User: A tryptophan sits just ahead of the active-site cysteines in this thioredoxin from Cyanobacteriota. I have a 91-residue minibinder to set against the protein.

Target: MVLLVNDRTFNQEVLQSPVPVLVNFEAPWCGLCRIIHPLLLQFQAQCDGEVKLVRINADDNFKLANTYRLKSLPTLILIENGAVKQRLEGFRGRDDLNSALAEIRNSYTKFAKSYTTSEAASVRK

Starting binder: MTWEEFKKLLKEKGVDISPEDEELAKKIFDLVLLFVRMGLSYEKAVEVASGKDEELGKILEEFLKGIPDDIEENYVMLKFAQFMKIYLENN

Co-folded model of the target and the binder:
């Protein structure tokens, strides 16, 4: 289950999050948003709390949609420490997204944090 | 409701329309007014935008043909959905 966030909860759930947050802007009319949903559930499970996934209905949250200047849906925005780190938009299907999600997971999960004895040396760069 | 009144309402709801986009936004507002005059709910407009109503979908398709080719259809659909919801919640 992906946490639904709105204008009132965005600061707490996203900007003040202790971990990076992947924000999925979606809407009921967006067919591609439905197609990618299983991939986002899988990503959330694979990250095991090291990256937080939230969803925002752009039709219900106009201030947020305008703040992040959405040009299409779905748009995913990676936010770390309150700052936008990456935008994922304009993709045509699951394959485009799957590659981008794998890159995010690798950058922000324990494989990317460089704590493990041997992996730390190889990932540091 | 006039475009100028609706534009003020959009700003109150956090939807700013840049001067470059105002002509397109007015056309989208006219489409909203057409759907509202037809008695359509927001939920029905979502069905039409999702391709679930073939006859009403033709109205949307004809509207999109009148939009410059350099404007993305997803942008138009996002604004249409926003405008429908804002209009119906306030009228």
């Amino acid at each position: 289950m992906v946490l639904l966030v709105n204008d009132r909860t965005f600061n707490q759930e996203v900007l003040q999050s202790p971990v990076p947050v992947l924000v999925n802007f979606e809407a009921p009319w967006c067919g591609l948003c439905r197609i990618i949903h299983p991939l986002l559930l899988q990503f959330q499970a694979q990250c095991d709390g090291e990256v937080k996934l939230v969803r925002i209905n752009a039709d219900d949250n106009f201030k947020l949609a305008n703040t992040y200047r959405l040009k299409s849906l779905p748009t995913l925005i990676l936010i770390e420490n309150g700052a936008v780190k990456q935008r994922l938009e304009g993709f045509r299907g699951r394959d485009d997204l799957n590659s981008a999600l794998a890159e995010i997971r690798n950058s922000y999960t324990k494989f990317a944090k460089s704590y493990t004895t041997s992996e730390a040396a190889s990932v540091r760069k | 409701m006039t475009w100028e009144e609706f534009k003020k309402l959009l700003k109150e709801k956090g939807v700013d329309i840049s001067p470059e986009d105002e002509e397109l936004a007015k056309k989208i507002f006219d489409l909203v007014l057409l759907f509202v005059r037809m008695g359509l709910s927001y939920e029905k407009a979502v069905e039409v935008a999702s391709g679930k109503d073939e006859e009403l979908g033709k109205i949307l398709e004809e509207f999109l043909k009148g939009i410059p080719d350099d404007i993305e259809e997803n942008y138009v659909m996002l604004k249409f959905a926003q405008f429908m919801k804002i209009y119906l919640e306030n009228n």

Model: The structures and outcomes here are computational: a prediction, not an assay, decides each verdict. Every substitution is in the binder, and each design is compared with the template, the best design so far.

User: The start has no reliable pose, so its contacts are unknown. Is Asp16→Glu + Asn74→Glu a downgrade?

Model: Yes, a predicted downgrade. The pose remains uncertain, so contacts cannot explain it.

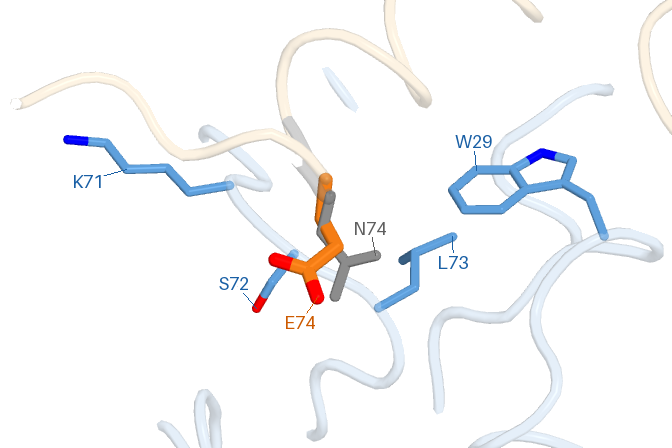
Asn74→Glu near target Trp29, Ser72 and Leu73, with old side chains gray, new ones orange and target residues blue. Only one of the repeated predictions is pictured each time, with dashes for its possible hydrogen bonds; the text follows the consensus of the predictions, so the two can differ.

User: Assess whether Leu78→Gln, in the binder's fifth helix, damages binding.

Model: It does; predicted binding suffers. No dependable pose emerges, though this position may prefer a hydrophobic side chain.

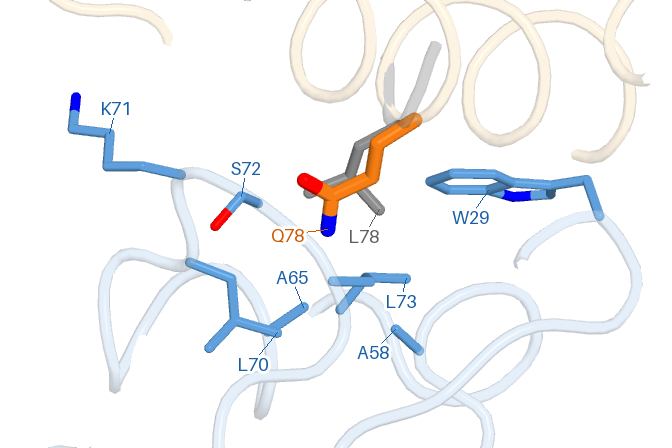
Leu78→Gln near target Trp29, Leu70 and Leu73.

User: Statement: Leu31→Phe + Tyr75→Phe, in the second and fifth helices, would impair recognition. True?

Model: Not true; modelled recognition improves, and this becomes the template. A pose now appears, with binder Phe75 against target Lys71 and binder Phe31 making no consistent contact. Dropping the hydroxyl may suit the hydrocarbon stretch of that lysine, but either substitution could be responsible.

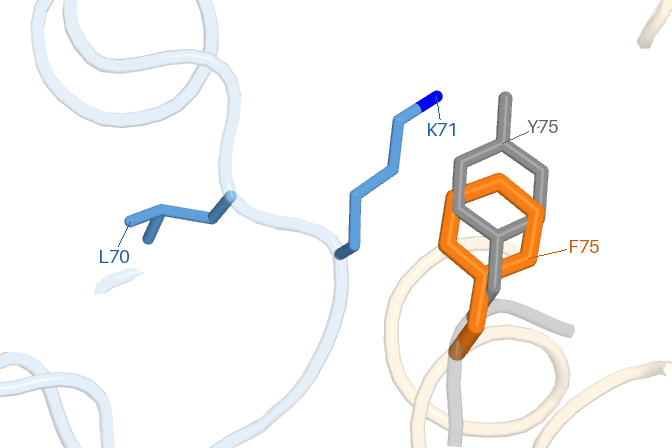
Tyr75→Phe beside target Leu70 and Lys71.

User: How should Ala49→Ile + Lys85→Tyr rank? Ala49 touches target Trp29, while Lys85 forms a salt bridge with target Asp60 and rests on Phe62.

Model: Far below the template in the prediction, with no trustworthy pose. Tyrosine cannot keep the salt bridge, a plausible cost, though neither substitution is isolated.

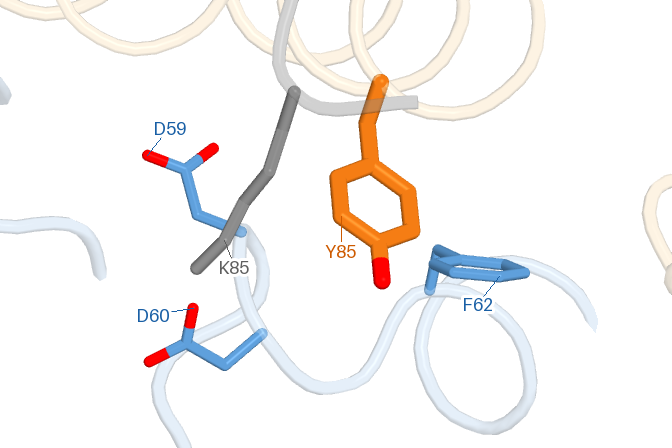
Lys85→Tyr near target Asp59, Asp60 and Phe62.

User: Does Asp16→Asn + Glu72→Asn improve affinity? Both are in loops: Asp16 has a backbone hydrogen bond with target Asn66, and Glu72 grazes target Lys71 and Ser72.

Model: No, predicted affinity drops and the pose becomes uncertain. Removing two negative charges may weaken attraction to target Arg69 and Lys71.

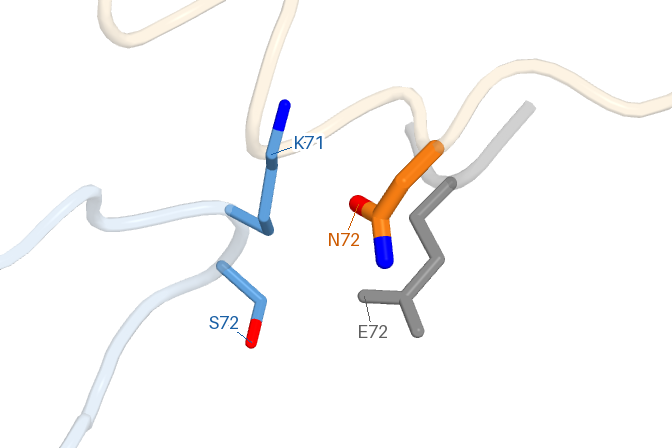
Glu72→Asn beside target Lys71 and Ser72.

User: Would Leu78→Asn + Ala81→Asn hurt how it sticks? Both contact target Trp29, and Leu78 also meets Leu70 and Leu73.

Model: Yes, it's predicted to hurt badly, leaving no reliable pose. Polar amides probably make poor partners for this hydrophobic patch.

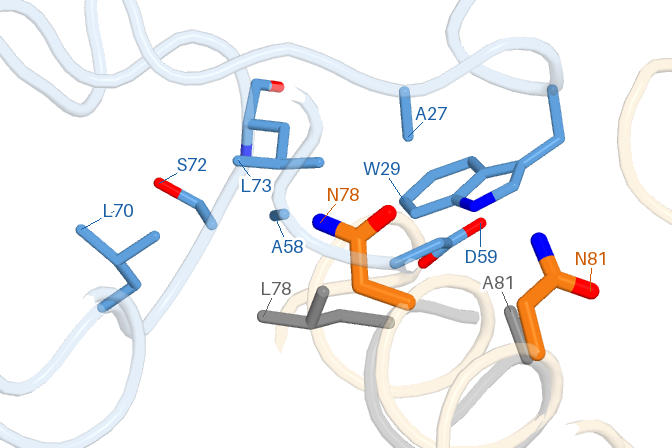
Leu78→Asn + Ala81→Asn, laid onto the template's pose, near target Trp29, Asp59 and Leu73.

User: Is Gly14→Ser + Glu72→Tyr + Asn74→His + Leu78→Trp a downgrade? Gly14 has a backbone hydrogen bond with target Asn66, and Asn74 touches target Ser72 and bonds to the Leu73 backbone. Glu72 and Leu78 sit as before.

Model: Yes, a large predicted downgrade, with no settled pose. Three bulky rings may crowd the site, but no single substitution can be blamed.

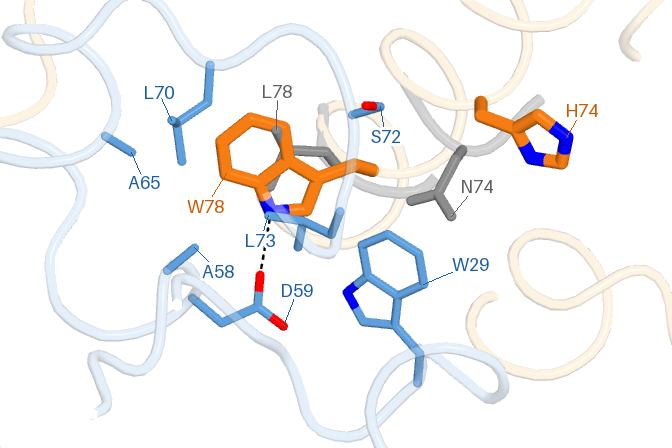
Leu78→Trp + Asn74→His near target Trp29, Leu70 and Leu73.

User: Assess whether Lys79→Leu damages binding. Lys79, in the fifth helix, makes no lasting target contact.

Model: It doesn't; computed binding improves, making this the template. Leu79 stays off the target too, but other contacts shift. Binder Glu72, Phe75 and Leu78 gain contact with target Ser72, Leu70 and Ala58, respectively. Binder Gly14 loses its bond to target Asn66, Asn74 leaves Ser72, and Leu78 leaves Leu73. The effect is probably indirect, perhaps through how the helix seats.

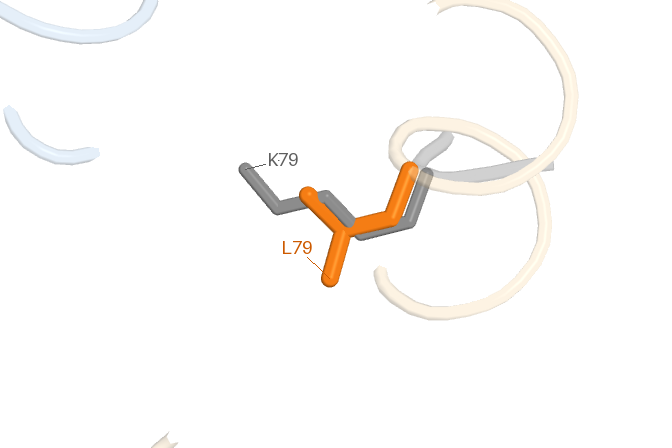
Lys79→Leu, with no target residue close enough to draw.

User: Statement: Ala49→Ile + Glu72→Asp + Ala81→Ser + Gln82→Met would impair recognition. True? On the target, Ala49 touches Trp29, Glu72 touches Ser72, Ala81 skims Trp29 and Asp59, and Gln82 bonds to the Ala58 backbone and rests on Phe62.

Model: Not true; predicted recognition improves, and all four enter the template. Binder Asp72 adds a hydrogen bond to the target's Leu73 backbone, and Ser81 adds one to Asp59. Ile49 stays on Trp29, while Met82 keeps Phe62 but loses the bond. Binder Leu78 trades target Leu70 for Asp59 and Leu73.

Short polar side chains may fit these edges well, though the credit cannot be divided. Ile49 is tolerated here, which casts suspicion on Lys85→Tyr in the earlier pair.

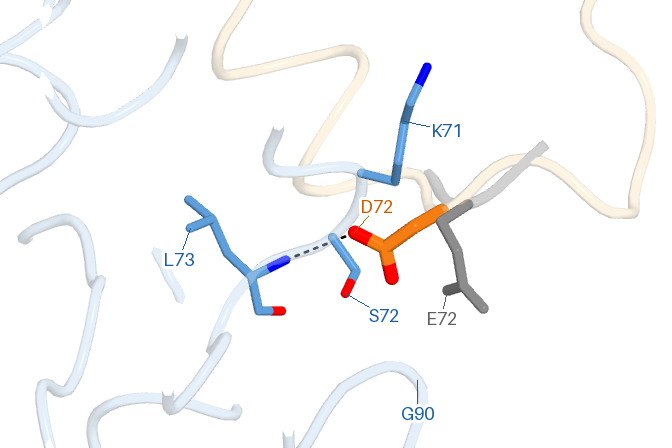
Glu72→Asp beside target Ser72 and Leu73.

User: How should Val15→Ile + Phe75→Leu rank? Val15 lies against target Phe62, and Phe75 against Leu70 and Lys71.

Model: Below the template, as modelled. Binder Ile15 only brushes target Phe62 and Asn66, and Leu75 keeps Lys71 but loses Leu70. Looser packing at either position could explain it.

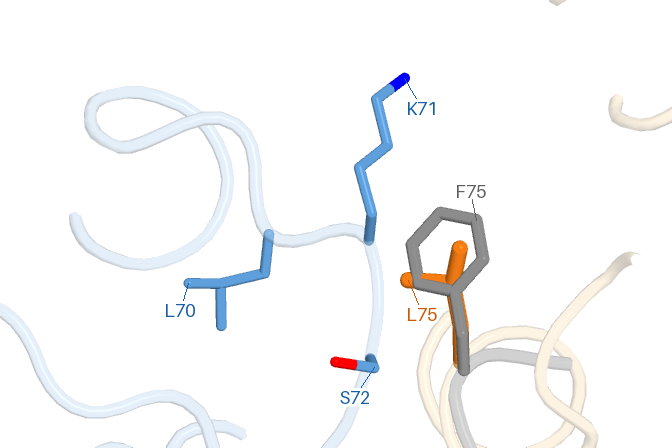
Phe75→Leu near target Leu70, Lys71 and Ser72.

User: Does Ile28→Val + Val32→Ala improve affinity? Neither second-helix residue consistently touches the target.

Model: Yes, predicted affinity improves, so this is the new template. Both positions stay off the target, but binder Glu20 gains a salt bridge with target Lys71. Smaller side chains may let that helix settle differently.

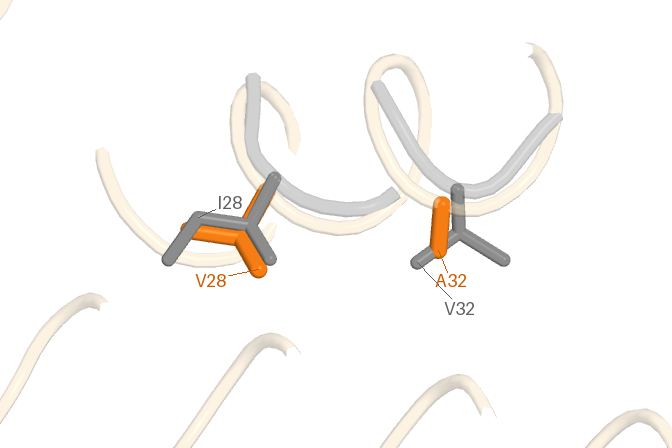
Ile28→Val + Val32→Ala, with no target residue close enough to draw.

User: Would Asp72→Glu + Phe75→Tyr hurt? Asp72 touches target Ser72 and bonds to the Leu73 backbone, while Phe75 covers Leu70 and Lys71.

Model: Yes, it's predicted to hurt. Binder Tyr75 keeps its packing and adds a hydrogen bond to target Lys71, but Glu72 loses the backbone bond. Binder Glu20's salt bridge and Leu78's contact with target Asp59 also go. The new bond apparently fails to repay these losses.

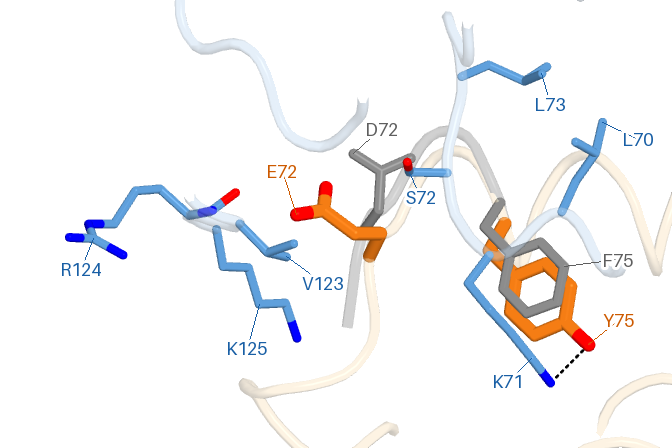
Phe75→Tyr + Asp72→Glu near target Leu70, Lys71, Ser72 and Leu73.

User: Is Leu34→Lys a downgrade? Leu34, in the second helix, has no regular target contact.

Model: No, essentially a lateral move in the prediction, and the template stands. The lysine also stays clear of the target, probably why its charge matters little.

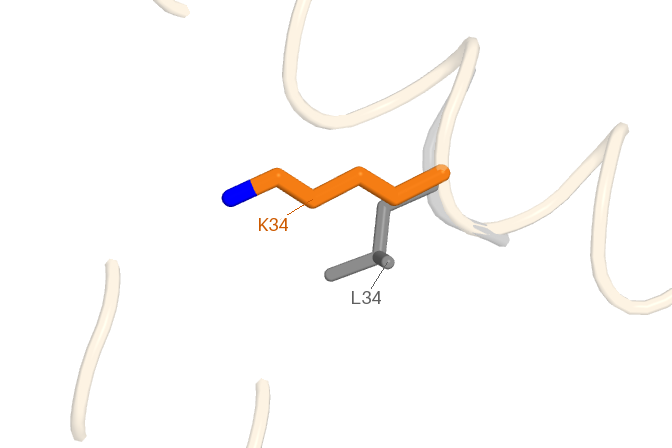
Leu34→Lys, with no target residue close enough to draw.

User: Assess whether Glu89→Ala damages binding. Glu89, late in the fifth helix, has no steady partner on the target.

Model: It doesn't; expected binding is stable, and the template is unchanged. Alanine finds no partner either, so this position seems to lie outside the interface.

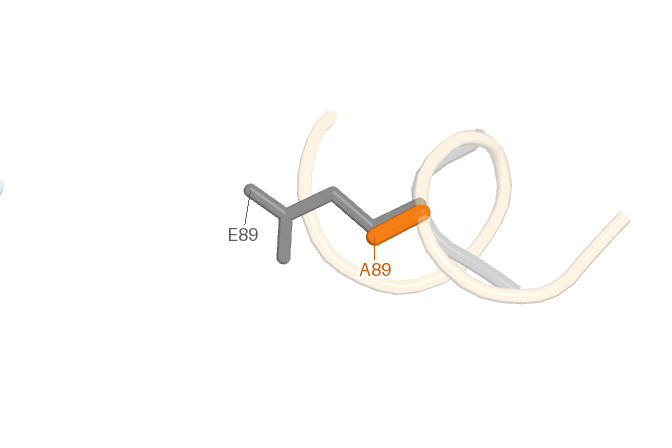
Glu89→Ala, with no target residue close enough to draw.

User: Statement: Asp72→Trp + Met77→Phe would impair recognition. True? Asp72 holds target Ser72 and the Leu73 backbone, and Met77 leans on target Trp29.

Model: True, modelled recognition is impaired. Binder Trp72 touches target Ser72 and Gly90, Phe77 stays on Trp29, and Asn74 gains Ser72. Position 72's backbone bond is lost, however, and added bulk may not make up for it.

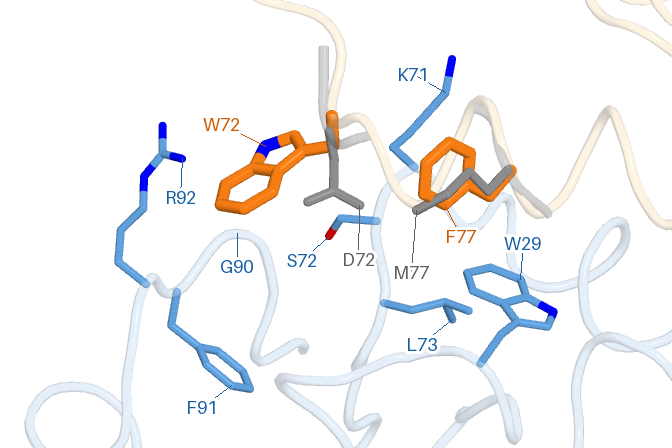
Asp72→Trp + Met77→Phe near target Trp29, Ser72, Leu73 and Gly90.

User: How should Asn74→Glu + Leu78→Ile rank? Asn74 touches target Trp29, Cys30 and Leu73 and bonds to the Leu73 backbone. Leu78 meets target Trp29, Ala58, Asp59 and Leu73.

Model: Far below the template in predicted binding. Binder Glu74 keeps the bond but now packs only against target Ser72. Ile78 leaves Ala58 and Asp59 for the target's loop from Leu70 to Leu73, still touching Trp29. Binder Tyr42, Val46 and Phe75 gain contacts, but Asp72's contacts and Glu20's salt bridge vanish. The longer acid, the branched isoleucine or both probably shift the helix out of place.

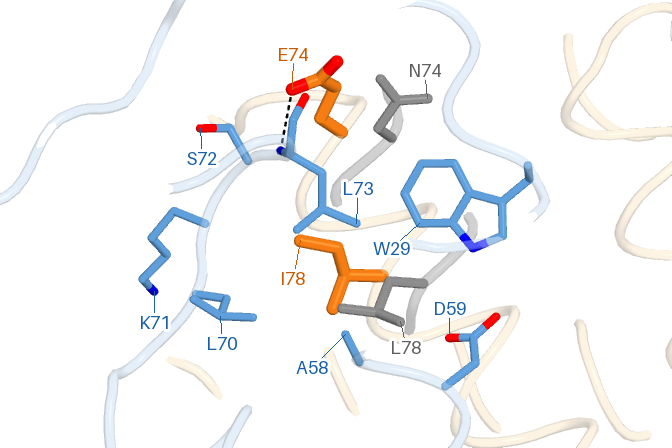
Leu78→Ile + Asn74→Glu near target Trp29, Ala58, Asp59 and Leu73.

User: Which design is best overall?

Model: The template that gained Ile28→Val + Val32→Ala. It also carries Leu31→Phe + Ala49→Ile + Glu72→Asp + Tyr75→Phe + Lys79→Leu + Ala81→Ser + Gln82→Met. It is predicted to bind far better than the start, with a confidently modelled interface.

Final binder: MTWEEFKKLLKEKGVDISPEDEELAKKVFDFALLFVRMGLSYEKAVEVISGKDEELGKILEEFLKGIPDDIDENFVMLLFSMFMKIYLENN

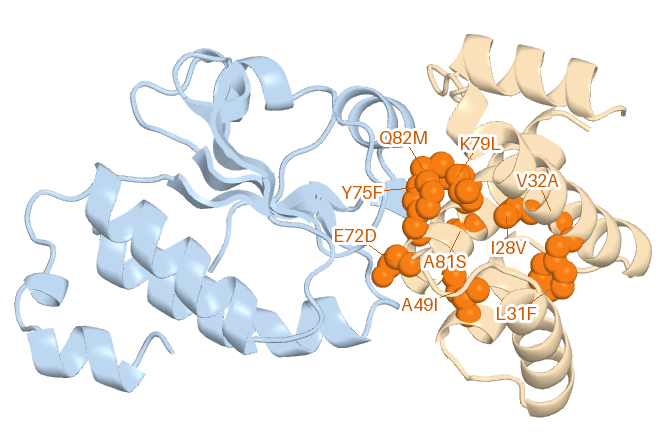
The final complex, with the target pale blue, the binder pale orange and side chains that differ from the start as orange spheres.

User: What does this target want from a binder?

Model: The predictions favor hydrophobic cover for target Trp29, supplied by binder Ile49, Met77 and Leu78. They favor Phe75 against target Leu70 and Lys71, and Val15, Met82 and Lys85 against target Phe62.

Around that packing, they favor short polar side chains: binder Asp72 and Asn74 bonding to the target's Leu73 backbone, and Ser81 to Asp59. Binder acids Glu20 and Asp21 pair with target Lys71, while Asp16 makes backbone hydrogen bonds with target Asn66 and Arg69. Binder positions 28, 31, 32 and 79 may help indirectly, and 34 and 89 appear tolerant.

The predictions argue against replacing binder Leu78, enlarging Asp72 or Asn74, and putting tyrosine at 85, although most of that evidence comes from combined substitutions.